Reading the interface of a minibinder for a DUF1905 protein

The starting design is a helical minibinder that lies across strands and loops of its target, a DUF1905 domain-containing protein from Actinomycetota. All structures and changes in binding described here are computed, and none has been measured in an experiment.

Target sequence, possibly one domain of the protein: MSAVYSFDSELWEWTSKTSWFFLDVPESDADDIEERFGRSAAGFGSVRVEVTIGSSTWQTSIFPSKEKETYVLPVKKAIRTAEQLVAGSVARVELTVIID

Starting design: SKIERIIELLDRLEEIAEKSGDEKYLKEAKKLIKKIIKKLKKLAKNEKALNKIIKALERFLKWADEVDDEEEYAIYLNYGLKQLKKEIEKIAQ

Modelled complex:
């Protein structure tokens, strides 16, 4: 039995010397994920997930953000290119927590 | 103090992670993380919070050895380090 979460989220850009792009997990889903899987988190408190957006499915991790009080989901360049996502795009996310 | 020296190493790692979008610095980042772990282990006998940080860094290195996507590694290192640095600074206060 896997935990599956489905939501829409707006892609945002975090810029330092390089731009990184994230989607926020809705607070209610993030609370559920933290309760059920937070104790088995990987490095930096991350939770390993499988993500589907459009036709792209890949594995990555979501990271807790105290500032946003949720998890943030990074979206790498290959996915952004394949799905034509830019900052401000709203993506439909299907997210499944991977249990090691 | 010993914790302040670890914060200096984390500052250097953060600088490397900000350049890791160039993908040229990932090898240097792994090397520095291993050095930070060694220093933390010498300190952690008396600090439960430091042991959690050591475990987080060790899990990150194991994950990094299994992932051959430099962009994903750079994203995780960059974002995760800012969280970790805040936690260590609270311990140092």
């Amino acid at each position: 039995m896997s935990a599956v979460y489905s939501f829409d989220s707006e892609l945002w850009e975090w810029t330092s010397k390089t731009s990184w792009f994230f989607l926020d997990v809705p607070e209610s889903d993030a609370d559920d994920i933290e309760e059920r899987f937070g104790r088995s988190a990987a490095g930096f408190g991350s939770v390993r997930v499988e993500v589907t957006i459009g036709s792209s499915t890949w594995q990555t991790s979501i990271f807790p953000s105290k500032e946003k009080e949720t998890y943030v989901l990074p979206v790498k360049k290959a996915i952004r290119t394949a799905e034509q996502l830019v900052a401000g795009s709203v993506a439909r996310v299907e997210l499944t927590v991977i249990i090691d | 103090s010993k914790i302040e020296r670890i914060i200096e190493l984390l500052d250097r790692l953060e600088e490397i992670a900000e350049k890791s979008g160039d993908e040229k610095y990932l090898k240097e980042a792994k090397k520095l993380i291993k050095k930070i772990i060694k220093k933390l282990k010498k300190l952690a006998k008396n600090e439960k919070a430091l042991n959690k940080i050591i475990k987080a860094l060790e899990r990150f290195l194991k994950w990094a050895d299994e992932v051959d996507d430099e962009e994903e590694y750079a994203i995780y290192l960059n974002y995760g380090l800012k969280q970790l640095k805040k936690e260590i600074e609270k311990i140092a206060q």

Most contacts come from the binder's fourth helix. Its I75 rests against target W20, F22 and P74, its Y76 against target S61 and F63, and its Y79 against target W14, F22, F63 and V72. Binder L57 and F60, in the third helix, meet a target loop at F44. Each step edits the reference, meaning the best design so far, and is compared with it. Edits always name binder residues.

1. What does E18L+F60V+G80K do to the starting design? Result: predicted binding is stronger, and this becomes the reference. In the first helix, E18 only grazed the target, whereas leucine packs against target W14, K17 and W20. V60 gives up the phenylalanine's contact with target F44, and K80 finds no lasting partner. Covering the tryptophans with a nonpolar side chain may help, but the binder also shifts, so no single edit can take the credit.

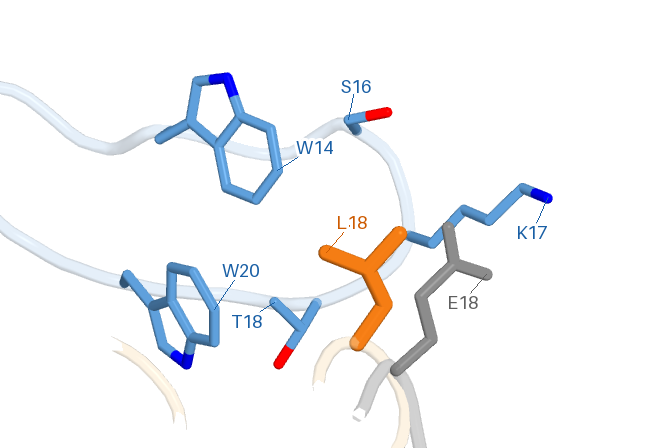
E18L near target W14, K17 and W20, with the old side chain in gray, the new one in orange and target residues in blue. Dashes in these pictures mark polar contacts in a single prediction; the text follows the consensus of the predictions, so the two can differ.

2. How does A74M+K82F, in the fourth helix, compare? Result: it is a poorer predicted binder and is set aside. F82 reaches target W14, where the lysine had no steady contact, but M74 loses even the alanine's light touch on target W20. The binder moves and its L18 leaves target W14 and K17, so the new aromatic contact may come at the expense of existing packing.

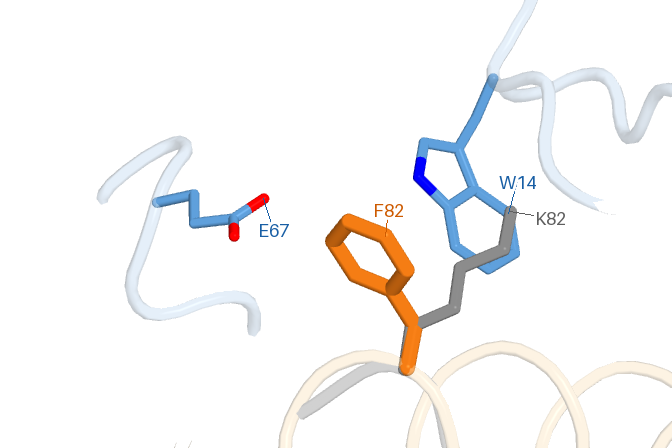
K82F with target W14 and E67, the old binder overlaid on the new pose.

3. What follows from K19E+N78Y? Result: predicted binding is improved, and both edits are carried forward. N78 touched target W20, while the larger tyrosine spans both W14 and W20. In the first helix, E19 forms a salt bridge with target K17, which the like-charged lysine did not engage. Either the broader aromatic packing or the charge pairing could account for the gain.

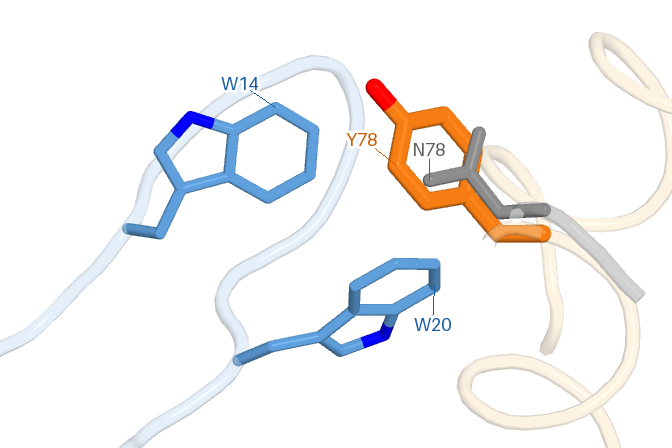
N78Y beside target W14 and W20.

4. What is the effect of L18R+A56G+Y73Q? Result: the set is predicted to be advantageous and joins the reference. R18 keeps the leucine's contact with target W14, as suits a side chain able to lie along an aromatic ring, but leaves W20. Binder D22 now hydrogen-bonds to that tryptophan, and binder A74 packs against it. G56 withdraws from target F44, and position 73 has no steady contact either way. Binder E19 loses its salt bridge, which suggests that pairing is dispensable.

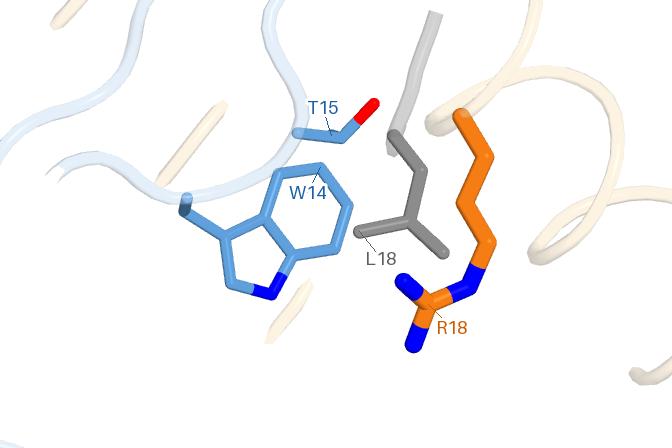
L18R near target W14 and T15, the old binder overlaid on the new pose.

5. How does the design fare with D22Q+Y78V+L84I? Result: predicted binding is much weaker, and the edits are dropped. In the second helix, Q22 touches target W20 without the aspartate's hydrogen bond. I84 meets target F44 as leucine did. V78 still reaches target W14 and W20, but a small branched side chain probably covers them less well than a tyrosine ring. Binder R18 also slips from target W14 to T15.

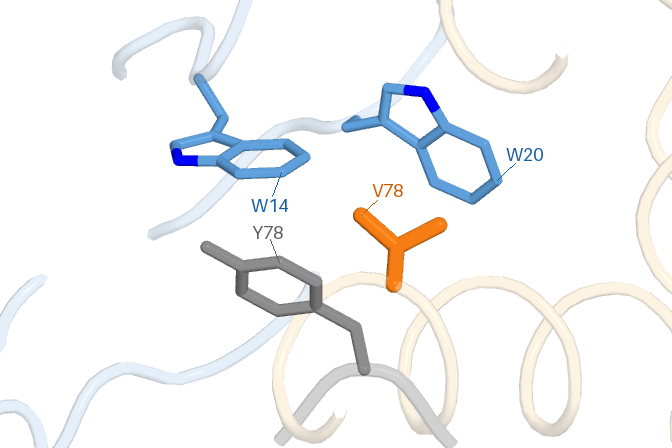
Y78V beside target W14 and W20.

6. What happens with Y79R+L84F? Result: the pair is predicted to impair binding severely and is not kept. Y79 lay against target F22, F63 and V72. Arginine retains only F63 among these and adds a hydrogen bond to the backbone of target P64. F84 continues the contact with target F44. The likely cost is replacing a ring with a charged group on a nonpolar patch.

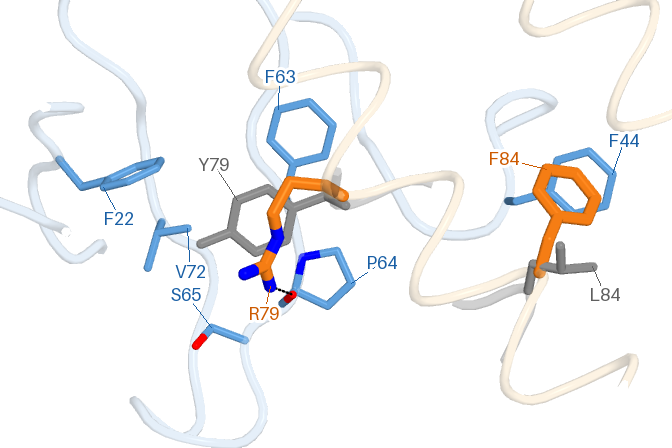
Y79R+L84F with target F22, F44, F63, P64 and V72.

7. Where does R18N+K82A leave the design? Result: predicted binding is reduced, so the reference stands. N18 still touches target W14, though it has less surface to offer than arginine. K82 had come to form a salt bridge with target E67, which alanine cannot make. Either loss may contribute.

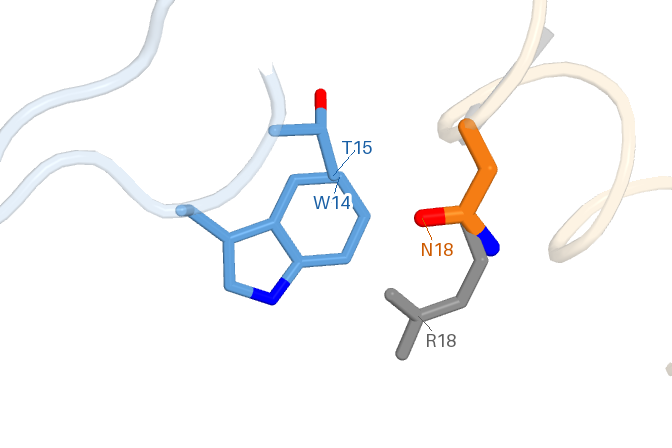
R18N near target W14 and T15.

8. What comes of A74L+Y78M? Result: this is a far poorer predicted binder and is discarded. A74 sat against target W20, and Y78 against W14 and W20. The variant cannot be placed reliably, so its contacts are unknown. Leucine may crowd a space that suits alanine, and flexible methionine may be a poor substitute for a flat ring.

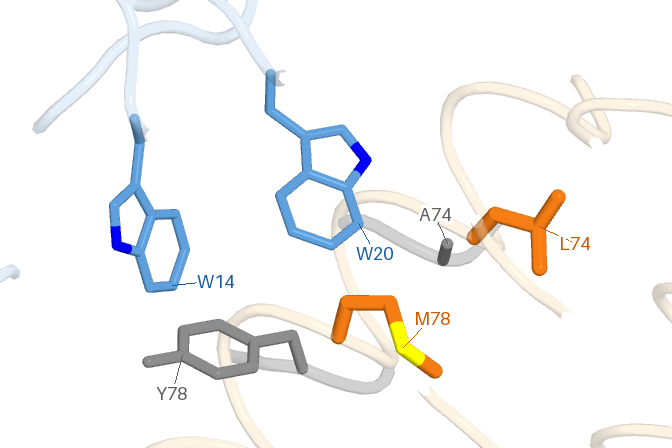
Y78M+A74L with target W14 and W20.

9. How does I75L+Y78F+Q83M perform? Result: predicted binding is sharply reduced, and none of the edits stays. L75 keeps the isoleucine's partners, target W20, F22 and P74, and adds F63. F78 still meets both target tryptophans, while M83 extends from target F44 to G45, S46, F63 and P64. Binder K82 loses its salt bridge, but the contacts hardly explain so large a drop. Touching more of the target need not mean fitting it better.

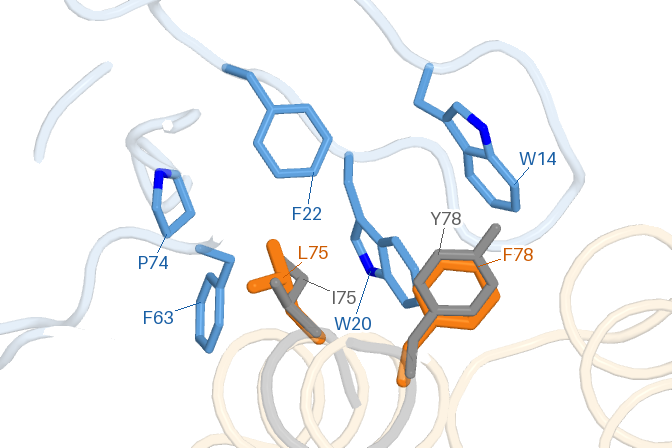
I75L+Y78F with target W14, W20, F22, F63 and P74.

10. What does E71D+E72A+Y78H bring? Result: it is predicted to be highly damaging and is left behind. E71, early in the fourth helix, packed on target K76, hydrogen-bonded to the backbone of target K77 and paired with target R80. E72 only brushed the target. No trustworthy pose emerges, so explanations are tentative: aspartate may be too short for the glutamate's partners, and histidine is smaller and more polar than the tyrosine against the tryptophans.

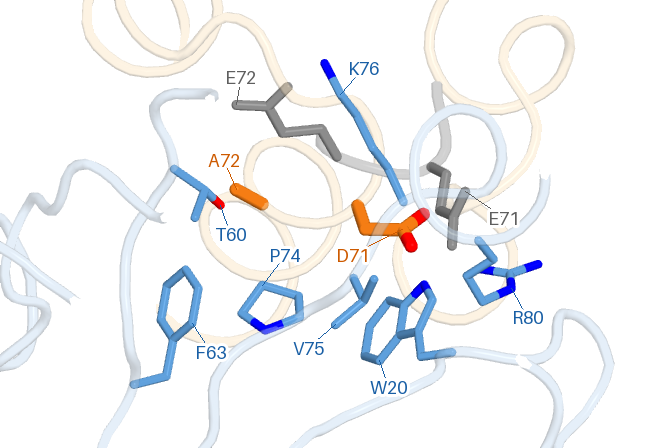
E71D+E72A with target W20, T60, K76 and R80.

11. How does D22S+Y79L affect the complex? Result: predicted binding is weaker, and the reference is retained. S22 preserves the hydrogen bond to target W20. L79 stays on target F22 and F63 but no longer reaches V72. Leucine suits a nonpolar patch, yet may lack the ring surface to engage the phenylalanines as tyrosine does.

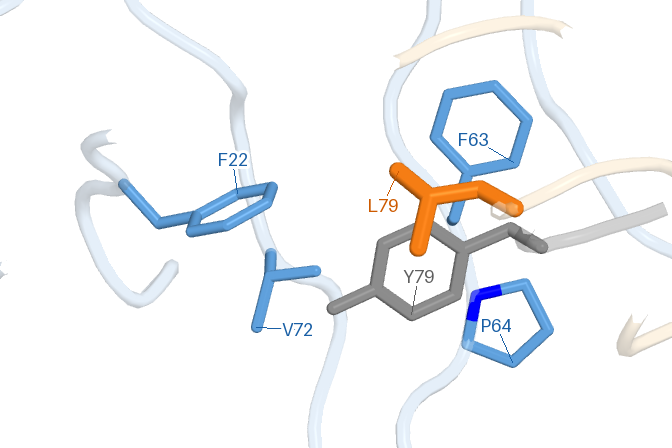
Y79L with target F22, F63, P64 and V72.

12. What is the outcome of I75Y+Y76W+K80F? Result: predicted binding is far weaker, and the set is rejected. Y75 adds target F63 to the isoleucine's partners, and W76 stays on F63. F80 still touches target F44 but lacks the hydrogen bonds that K80 had developed with target S46 and the G43 backbone. Placing these bulky rings together may strain the fit, though the contacts single out no cause.

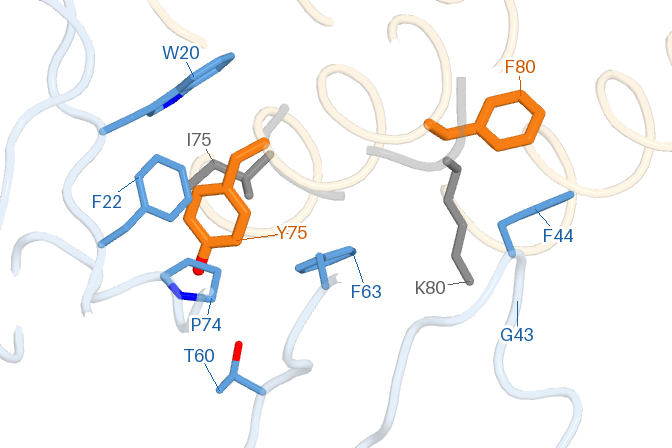
I75Y+K80F with target W20, F22, G43, F44, F63 and P74.

13. What about E71Y+Y76I+Y78V? Result: these edits are predicted to impair binding greatly and are not adopted. Position 71 loses the charge that paired with target R80, position 76 the ring on target F63, and position 78 the ring on target W14 and W20. The variant's placement is too uncertain to show new contacts or separate these losses.

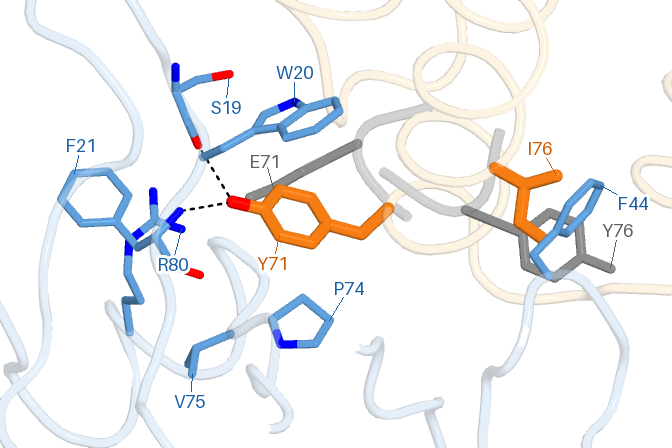
E71Y+Y76I with target W20, F44, P74 and R80.

14. How does R18N+D22F+Y76K turn out? Result: it is a poorer predicted binder, leaving the reference as it was. N18 only skims target W14 and nearby loop residues. F22 on the binder trades a hydrogen bond to target W20 for packing, and binder A74 loses that tryptophan. K76 on the binder scarcely reaches target F63, where tyrosine packed. Thinner coverage of the target's aromatic residues is a plausible cause.

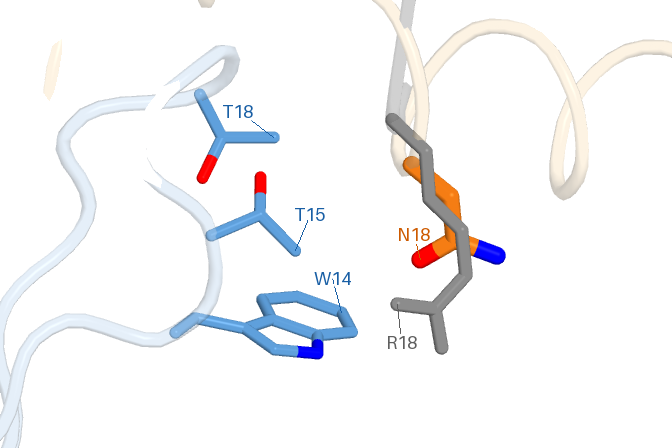
R18N near target W14, T15 and T18.

15. What does R18Y+R59N+E72Y change? Result: predicted binding is reduced, and the edits go no further. Y18 keeps target W14 and makes a backbone hydrogen bond with target K17, while N59 loses a faint contact with target G43. Y72 packs on target T60 and P74 and hydrogen-bonds to T60 and the S61 backbone. These gains leave the decline unexplained, although removing an acid near target K76 may matter, and binder E71 stops packing on that lysine.

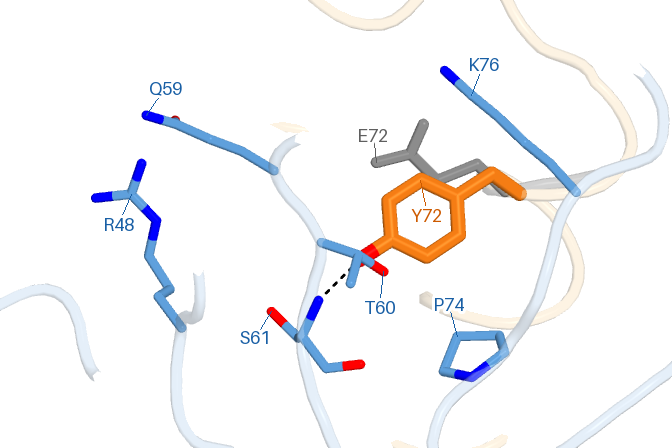
E72Y with target R48, T60, S61, P74 and K76.

16. What happens with K80G+Q83R? Result: the pair is predicted to improve binding and enters the reference. Position 80 returns to its original glycine, giving up hydrogen bonds to target G43 and S46 and nearly all contact with F44. R83 packs on target F44, as glutamine did. Binder W63 now reaches target F44 and S46, and binder R59 also meets F44. Removing the lysine may let the third helix settle against this loop, though arginine's share cannot be separated.

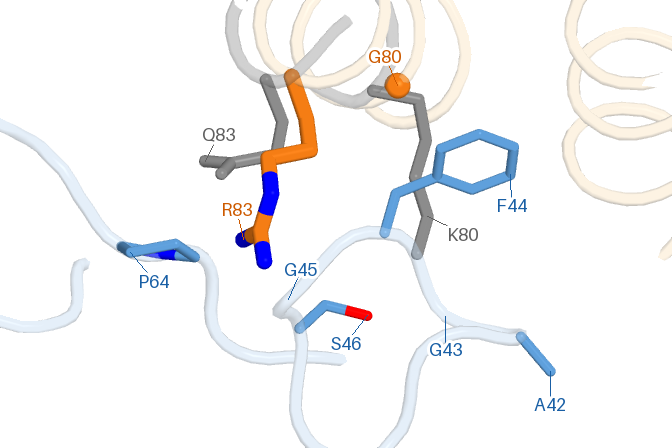
K80G+Q83R beside target G43, F44, G45 and S46.

17. How does K27R+K52S+Y79N compare? Result: predicted binding is much weaker, so the reference holds. Positions 27 and 52 have no steady target contact before or after. The small, polar N79 keeps target F63 but loses F22, and binder W63 comes away from target F44, S46 and F63. Position 79 is the likeliest cause, in keeping with the arginine and leucine variants.

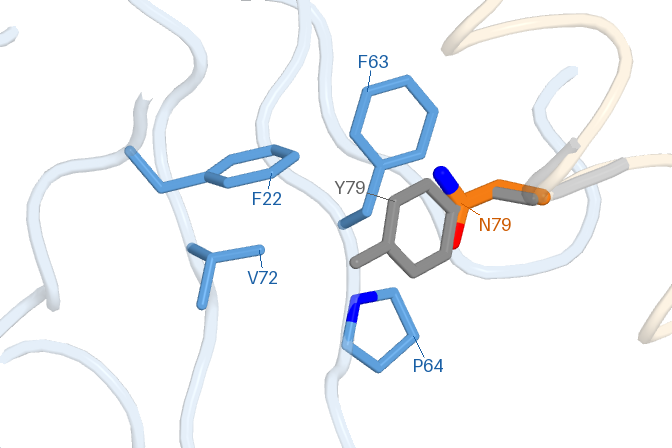
Y79N with target F22, F63, P64 and V72.

18. What is the effect of E28L+K55A+R59N? Result: predicted binding is essentially unchanged, and the reference is kept. Positions 28 and 55 make no steady contact in either form, and N59 packs on target F44 as arginine did. Binder R18 gains hydrogen bonds to the backbone of target W14 and T18, while binder D22 loses its bond to target W20 and binder E72 its salt bridge with target K76. These changes may offset each other.

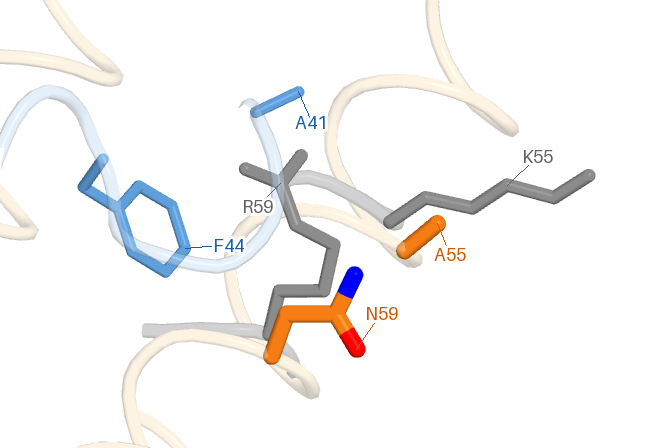
R59N+K55A with target A41 and F44.

The best design is the one from step 16, a far better predicted binder than the start, with a confidently modelled interface. It carries E18R+K19E+A56G+F60V+Y73Q+N78Y+Q83R.

Final design: SKIERIIELLDRLEEIARESGDEKYLKEAKKLIKKIIKKLKKLAKNEKALNKIIKGLERVLKWADEVDDEEEQAIYLYYGLKRLKKEIEKIAQ

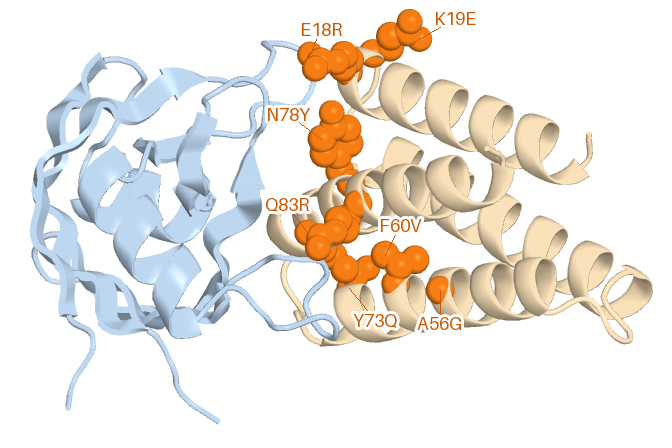
The whole final complex, with the target in pale blue, the binder in pale orange and side chains that differ from the start as orange spheres.

For this target, the predictions favor a helix that covers the aromatic residues W14, W20, F22 and F63. On the binder, that means tyrosine at 78 against the tryptophans, tyrosine at 79 against the phenylalanines, and tyrosine at 76 packing on target F63 and hydrogen-bonding to target S61. Beside them, compact A74 and branched I75 fit against target W20. Because edits came in groups, these preferences are inferences, best supported at 78 and 79, where every set that replaced a tyrosine weakened predicted binding.

Around this core, the predictions favor binder R18 on target W14, glutamates at 71 and 72 facing target R80 and K76, and binder K82 paired with target E67. At the target's F44 loop, they favor glycine at binder position 80 together with R83, with binder W63 packing on the loop. They argue against small or charged replacements for the tyrosines, extra bulk at binder positions 74 and 75, and choosing a side chain merely because it adds contacts.